# Shaping a nanobody against glycine cleavage system protein H

The surface this nanobody covers is a patch of strands and loops on glycine cleavage system protein H from Enterococcus. It includes a lysine-bearing N-terminal stretch, several hydrophobic side chains and nearby acidic residues.

Target sequence: MKKIVFKETEHFWILFNGKEYVVGLTKLSQQALKTATHLELPKELQAFQQGEPLIECNFNQTVSKFVSPLTGVISSINEKINQDMQVLHTEDELDAWVLAFKDVEQDEFIAL

Starting nanobody: EVQLVESGGGLVQAGGSLRLSCVASGIINEEHPMAWYRQPPGNERDWVATIWNKRKMYADSVKGRFTVSRDNAKNTLYLQMNSLEPEDTATYYCWDQDNEIWGQGTLVTVSS

Backbone model:
């Protein structure tokens, strides 16, 4: 049986589906990104430690970064974001996912 | 200790509607993730919908047809099922993520 476990940090919601940890932006983060011009996303198979810069957000005059909520390896990227950033602002949060991790340090996810 | 009791299942013709209820014996709140799952005959239990805070997430197979909601005053989680299809036939369970507790299930049969 695949249990879908949801957790939320200040900037991310995280959905565990038994294999992958799907990550999307909270409404707070979505509001902050309404004026963003570009998101720099990681590549598949890139590894991260919790707290490392994960996503770079470009605005007209400034750059901000979201740090990784998890230690793990990128398993997939929402390719629709490269085509249209408006997908980040949909009401269906699963359609607004950004990336997914595999090989996650599970104790970190449990502690969120 | 929290116990969950589902009700509202039954036999319905395709295209019909049902509303399922899940009554909790303990206190639930908007910050607790609560979910509906279903188990079709001879298959694994599959995720249907999750609600926590004001966030609602749905499996692709039910988007636009099912609505999850909760009434905290009644300690009750609801699943409104519209435009039912024979493939929606299953035993429906509610699940409390934080307490890791399942209800006993309520059977929904959708006839063609």
């Amino acid at each position: 049986m695949k249990k879908i476990v949801f957790k939320e940090t200040e900037h991310f919601w995280i959905l565990f589906n038994g294999k992958e940890y799907v990550v999307g932006l909270t409404k707070l983060s979505q509001q902050a990104l309404k004026t963003a011009t570009h998101l720099e996303l990681p590549k598949e198979l890139q590894a991260f430690q919790q707290g490392e810069p994960l996503i770079e957000c470009n605005f007209n005059q400034t750059v901000s970064k979201f740090v990784s909520p998890l230690t793990g390896v990128i398993s997939s990227i929402n390719e629709k974001i490269n085509q249209d950033m408006q997908v980040l602002h949909t009401e269906d949060e699963l359609d607004a996912w950004v990336l997914a991790f595999k090989d996650v340090e599970q104790d970190e996810f449990i502690a969120l | 200790e929290v116990q969950l009791v589902e009700s509202g299942g039954g036999l319905v013709q395709a295209g019909g509607s049902l509303r399922l209820s899940c009554v909790a014996s303990g206190i639930i709140n908007e910050e607790h993730p609560m979910a509906w799952y279903r188990q079709p005959p001879g298959n694994e239990r599959d995720w249907v919908a999750t609600i926590w805070n004001k966030r609602k997430m749905y499996a692709d197979s039910v988007k636009g047809r099912f609505t999850v909601s909760r009434d905290n005053a009644k300690n009750t989680l609801y699943l409104q099922m519209n435009s039912l299809e024979p493939e929606d036939t299953a035993t429906y369970y509610c699940w409390d993520q934080d307490n890791e507790i399942w209800g006993q299930g309520t059977l929904v049969t959708v006839s063609s």

Every structure and binding verdict here is a prediction drawn from a modelled interface, with nothing measured. Numbering runs sequentially along each chain and follows no antibody scheme. Each candidate makes its swaps on the template, the best binder so far.

## 1. R55N+Y58F

Does R55N+Y58F raise affinity, lower it or leave it alone? It lowers predicted affinity.

In the template, R55 in CDR2 forms salt bridges with target E8 and E93, while binder Y58 only grazes target L94. Neutral asparagine cannot pair charges, which may explain the loss, but the candidate has no reliable modelled position to confirm it.

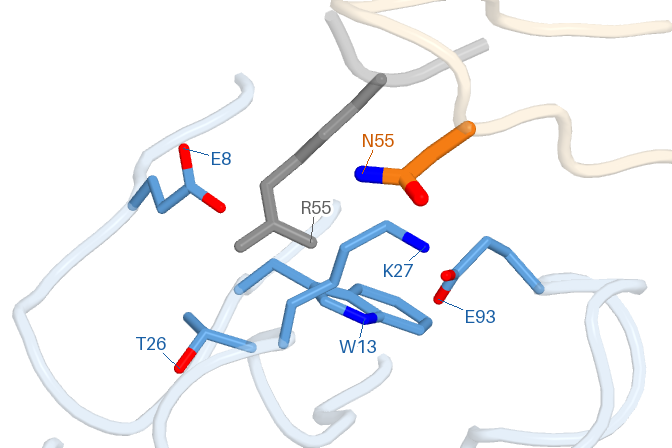
R55N near target E8 and E93, with the old side chain gray, the new one orange and target residues blue. Only one of the repeated predictions is pictured each time, with dashes for its possible hydrogen bonds; some don't hold up in repeat predictions, and the text doesn't count them.

## 2. Y58S+Q97R

Is Y58S+Q97R tolerated without loss of affinity? No, predicted affinity falls.

Binder Q97 in CDR3 rests against target V5 and hydrogen-bonds to the backbone of target F6. A longer, charged arginine may fit poorly there, though its placement is uncertain and serine also removes a peripheral ring.

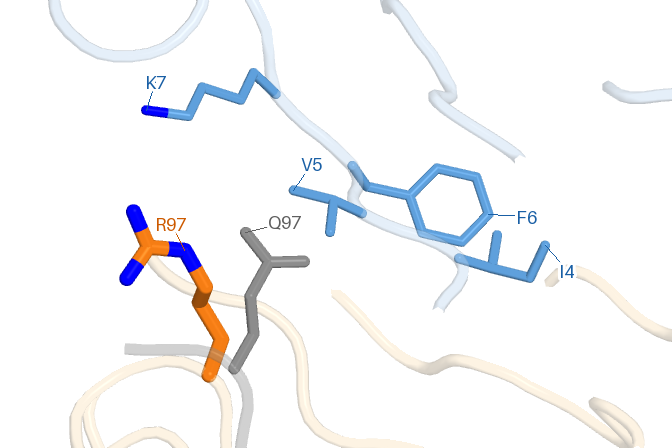
Q97R laid onto the template's pose, beside target V5 and F6.

## 3. T50S+R55Y+Y58L

Should T50S+R55Y+Y58L bind worse than the template? No, it is expected to bind about as well, and the template stays.

Serine trims binder T50, which touches target F6, and tyrosine removes the charge of binder R55. The new contacts are unresolved, but ring packing might compensate for the salt bridges.

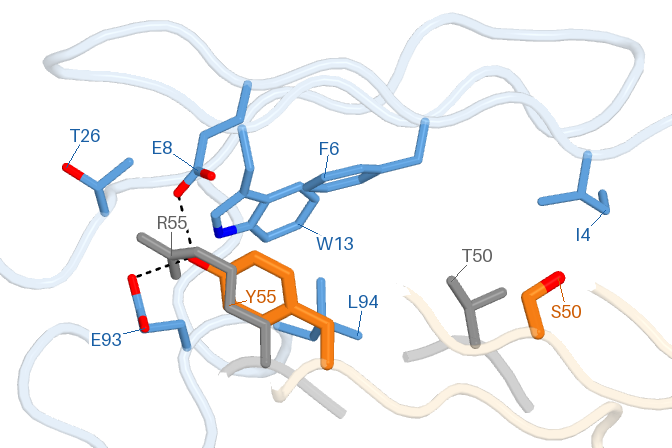
R55Y and T50S with target F6, E8, W13 and E93.

## 4. W52K+R55N

Is W52K+R55N deleterious to binding? Yes, the prediction is unfavorable.

Binder W52 in CDR2 lies against target F6 and E8. Lysine could in principle pair with that glutamate, but no dependable arrangement emerges. Giving up both an aromatic surface and the arginine's salt bridges is a plausible cost.

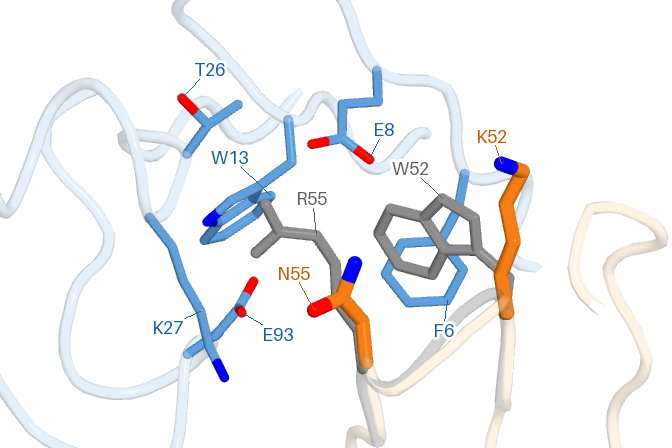
R55N and W52K laid onto the template's pose, near target F6, E8 and E93.

## 5. T50F+Q97L

Does T50F+Q97L make the binder less effective? Probably, although the prediction leaves some doubt.

Phenylalanine adds bulk where binder T50 meets target F6, and leucine removes the polar amide of binder Q97 beside the target backbone. Either could hurt, and the model is too uncertain to show which.

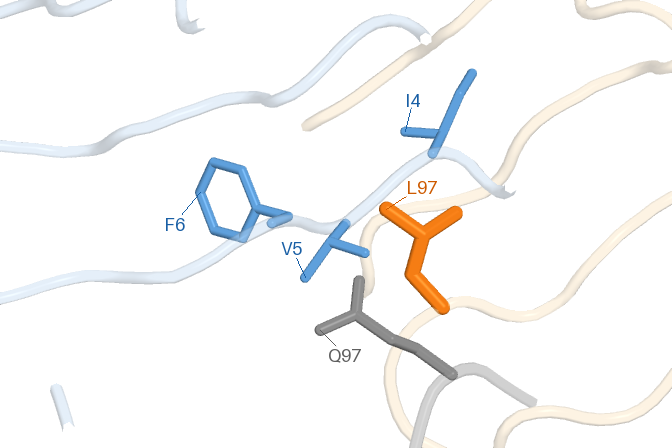
Q97L beside target I4, V5 and F6.

## 6. R55Q+W95G

Is R55Q+W95G affinity-enhancing, affinity-reducing or neutral? It is computed to reduce affinity.

Binder W95 in CDR3 leans on target K3, whose long side chain suits an aromatic face. Glycine offers no such face, and glutamine lacks the charge that binder R55 presents to the target glutamates. Both losses may matter, though the resulting geometry is unclear.

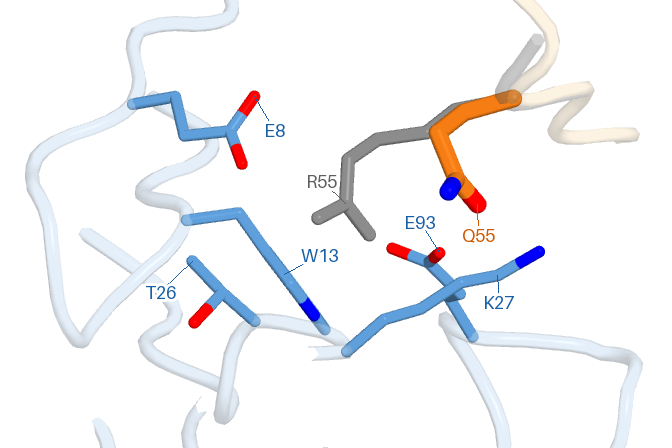
R55Q laid onto the template's pose, near target E8 and E93.

## 7. W52A+M57F

Can the binder take W52A+M57F without losing affinity? Yes, predicted affinity even improves, and this becomes the template.

In CDR2, F57 keeps the methionine's contacts with target F6, W13, E93 and L94 and adds target L15. Binder A52 still touches target F6, which binder P33 now reaches too, and binder R55 gains target W13. A rigid ring likely suits this largely hydrophobic patch, while alanine may let its neighbors settle closer. Neither swap is tested alone.

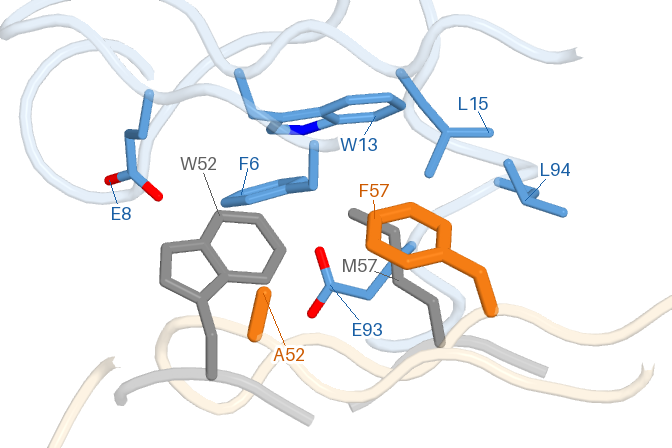
M57F and W52A with target F6, W13, L15 and L94.

## 8. R55L+F57L

Would R55L+F57L be expected to bind worse than the new template? Yes, it is predicted to be far worse.

Leucine cannot reproduce the salt bridges of binder R55, nor the flat ring that binder F57 sets against target F6 and W13. The candidate finds no convincing pose, suggesting that hydrophobicity alone does not satisfy this pair of positions.

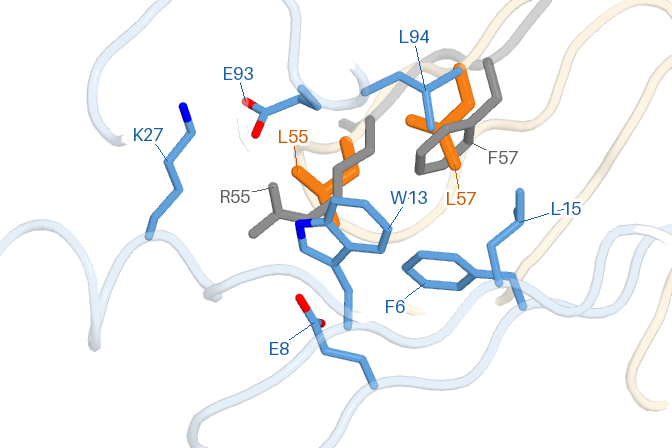
R55L and F57L with target F6, E8, W13 and E93.

## 9. T50P+N53A+F57N

Does T50P+N53A+F57N harm binding? Yes, the predicted harm is large.

Alanine removes the side chain of binder N53, a hydrogen-bond partner of target E8, and asparagine puts a small polar group where binder F57 covers hydrophobic residues. Binder T50 only brushes target I4, but proline could distort the backbone. These remain inferences, since the new contacts are uncertain.

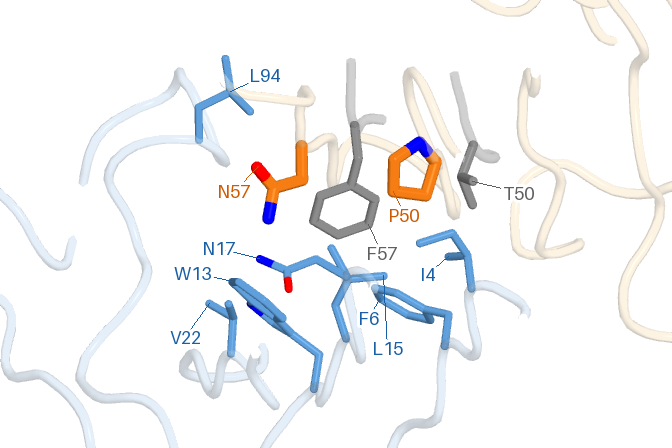
F57N and T50P with target I4, F6, W13 and L15.

## 10. F57Y+W95F

Is the binder less effective with F57Y+W95F? Yes, much less in the prediction.

Both swaps stay aromatic, yet the complex cannot be modelled with confidence. Tyrosine's hydroxyl may be hard to accommodate near target L15 and L94, and phenylalanine offers target K3 less surface than tryptophan does.

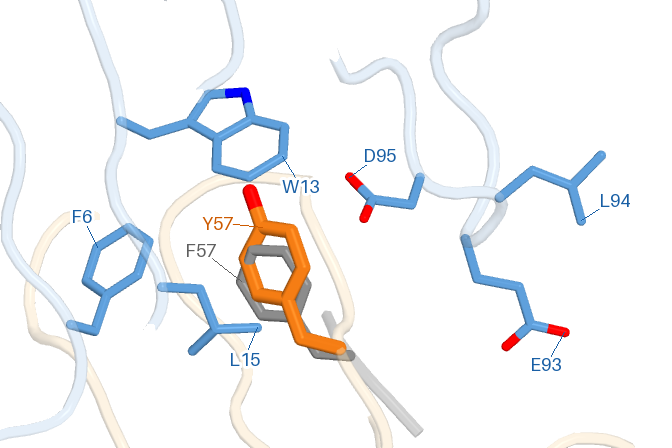
F57Y among target F6, W13, L15 and L94.

## 11. F57A+Q97I

Which way, if any, does F57A+Q97I move affinity? Predicted affinity drops sharply.

Alanine is probably too short to span the patch under binder F57. Branched isoleucine may also disturb the hydrogen bond between binder Q97 and the backbone of target F6. No trustworthy structure separates these possibilities.

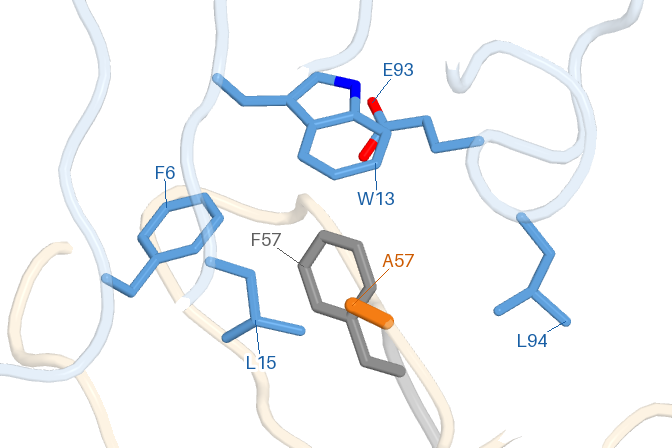
F57A facing target F6, W13, L15 and L94.

## 12. A52V+F57K

Does affinity survive A52V+F57K? No, the computed loss is large.

Lysine brings a charge to the hydrophobic residues that binder F57 covers, and nearby target E93 apparently offers no rescue. Valine also adds bulk beside target F6. Where either new side chain settles is unknown.

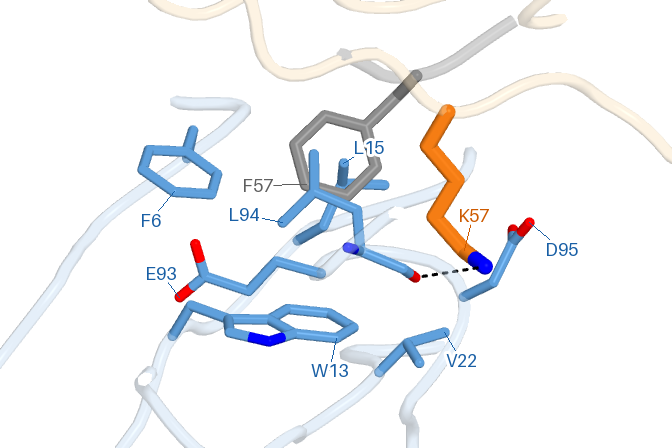
F57K near target F6, W13, E93 and D95.

## 13. N53R+F57W

Should N53R+F57W bind more weakly than the template? Yes, weaker binding is predicted.

Tryptophan preserves the aromatic character of binder F57 but may be too large for its site. Arginine replaces the hydrogen bond from binder N53 to target E8 with a possible charge pair, which the uncertain model cannot confirm.

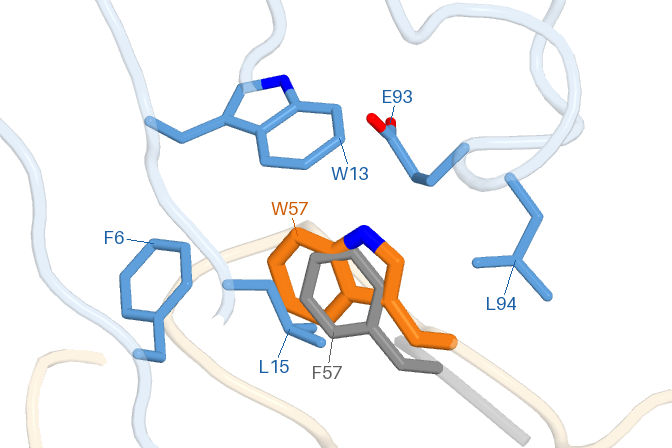
F57W against target F6, W13, L15 and L94.

## 14. A52N+R55Y+F57Y

Is A52N+R55Y+F57Y detrimental to binding? Yes, strongly so in the prediction.

All three template residues touch target F6, and their replacements cannot be placed reliably. The salt bridges of binder R55 are forfeited, and F57Y recurs from candidate 10. That casts suspicion on its hydroxyl without isolating it.

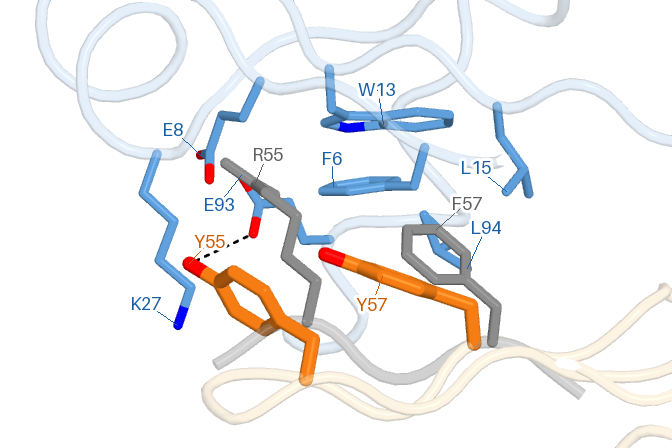
R55Y and F57Y with target F6, E8, W13 and E93.

## 15. T50V+E100Q

Does T50V+E100Q render the binder less effective? No, it is predicted to be more effective, and it becomes the template.

Binder E100 in CDR3 has no steady partner, whereas Q100 lies along target K2 and K3 and hydrogen-bonds to the latter's backbone. A neutral amide can thus serve beside lysines, where an acid might seem the natural choice.

Binder V50 trades a hydroxyl for a methyl and reaches target L15. The framework contacts shift too: binder W47 moves from target I4 to L15 and N17, binder Y37 loses its hydrogen bond to the target I4 backbone, and binder R45 leaves target M1. Either swap, or both, may supply the gain.

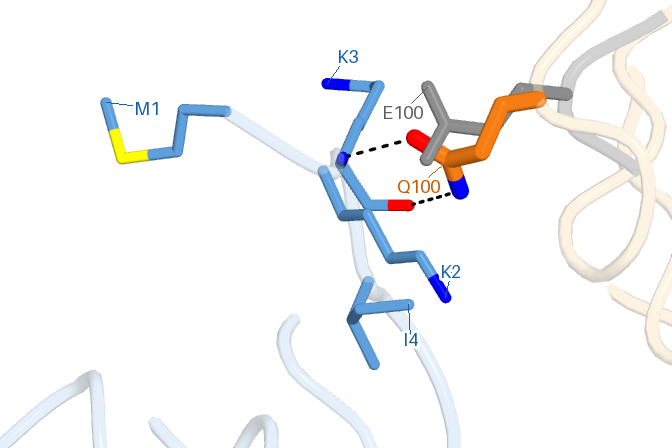
E100Q alongside target K2 and K3.

## 16. P33Y+R55Y

Does P33Y+R55Y enhance, reduce or preserve affinity? It reduces modelled affinity.

Binder Y33 in CDR1 touches target F6, as proline does. Binder Y55 packs broadly and hydrogen-bonds to target E8 and the backbone of target K27, but both salt bridges disappear. The framework returns to its earlier contacts, and binder W47 and V50 lose target L15. The new bonds apparently fail to repay these losses.

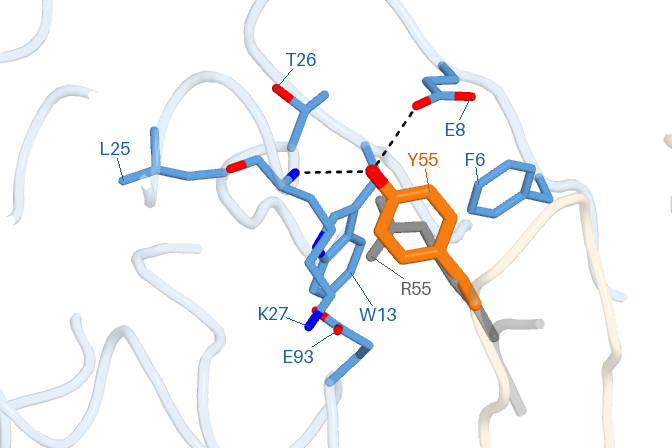
R55Y with target E8, W13, K27 and E93.

## 17. A52L+Q97V+Q100R

Is A52L+Q97V+Q100R tolerated? No, predicted affinity falls steeply.

Binder Q97 and Q100 hydrogen-bond to the target backbone, the first at V5 and F6 and the second at K3. Replacing both may loosen that hold, while leucine may crowd target F6. The candidate's own binding geometry remains unsettled.

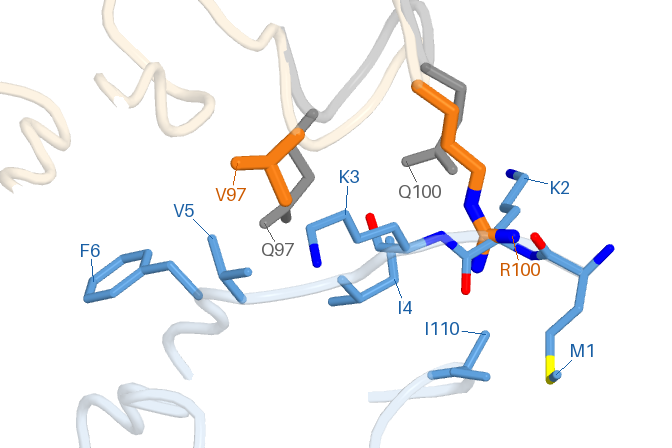
Q97V and Q100R laid onto the template's pose, along target K2 through F6.

## 18. V50W+R55K+Y58N

Should we expect V50W+R55K+Y58N to bind worse than the template? Yes, far worse by the prediction.

Binder W50 keeps target L15 and adds target V5 and F6. Binder K55 retains the salt bridge to target E8, losing the one to target E93 and the contact with target F6. Binder N58 stays marginal. Contacts also form elsewhere, including a salt bridge from binder K63 to target D95, so they do not readily explain the drop. Strain from the bulky tryptophan is one possibility.

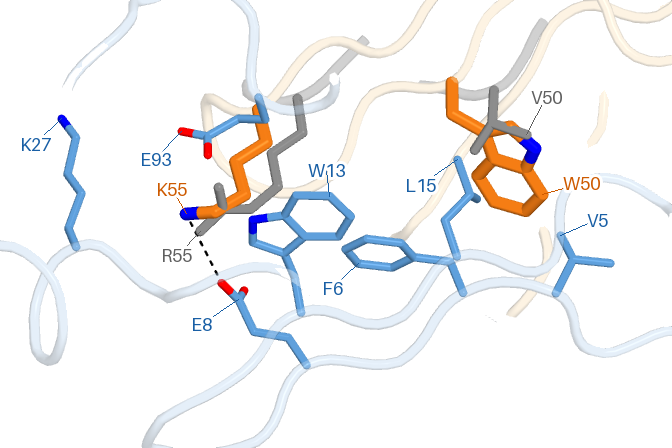
R55K and V50W with target V5, F6, E8 and L15.

## 19. H32N+A52N+R55K

Is H32N+A52N+R55K deleterious? No, it is predicted to be advantageous, and all three swaps are kept.

Binder position 32 in CDR1 makes no steady contact before or after. Binder N52 touches target F6, as alanine does, and binder K55 keeps only the salt bridge to target E8. Binder W47 and V50 gain target V5, with the valine leaving target L15.

These contacts do not clearly explain the gain. The result does suggest that A52N and R55K depend on context, since each also appears in a candidate predicted to be much weaker.

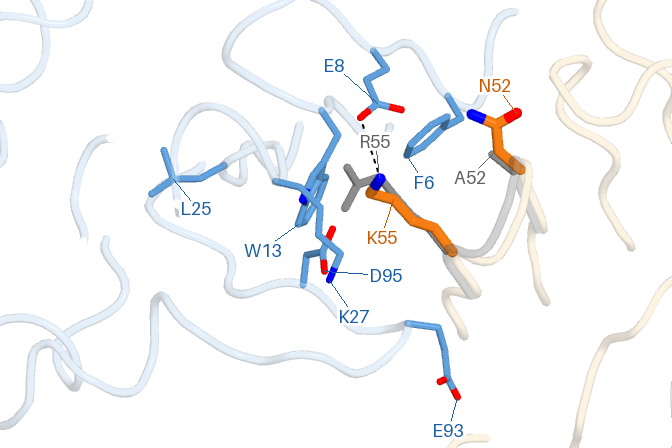
R55K and A52N with target F6, E8, W13 and E93.

## The resulting design

Candidate 19 is the best overall and is predicted to bind far better than the start. It carries H32N+T50V+W52N+R55K+M57F+E100Q, and its interface is modelled with confidence.

Final sequence: EVQLVESGGGLVQAGGSLRLSCVASGIINEENPMAWYRQPPGNERDWVAVINNKKKFYADSVKGRFTVSRDNAKNTLYLQMNSLEPEDTATYYCWDQDNQIWGQGTLVTVSS

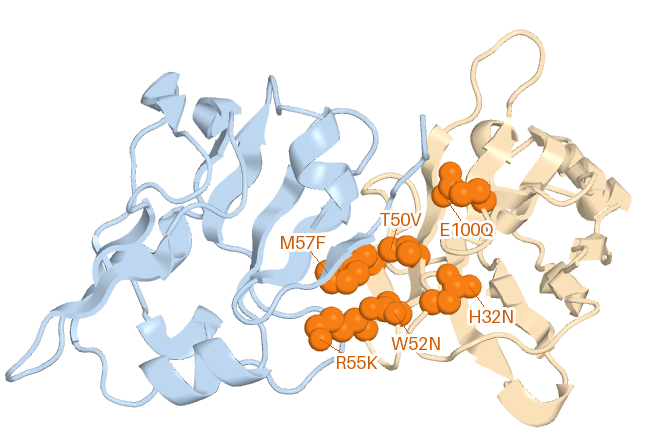
The whole final complex, with the target pale blue, the binder pale orange and side chains that differ from the start as orange spheres.

## What this target wants

Because swaps always come in groups, single-position preferences are inferred. The predictions most consistently favor phenylalanine at binder position 57, against target F6, W13, L15 and L94. Every candidate that replaces it fares worse, even with another aromatic.

Along the target's N-terminal stretch, they favor glutamines at binder positions 97 and 100 for backbone hydrogen bonds, with binder Y37, W95 and W102 around target K3. Binder W47 adds packing against target V5, L15 and N17. At binder position 55, they generally favor lysine or arginine facing target E8, although one tyrosine combination holds level.

Modest side chains suit the positions nearby: valine at binder position 50, and alanine or asparagine at 52. The predictions argue against combinations that put a large ring or proline at 50, shrink W95, or replace Q97 or F57.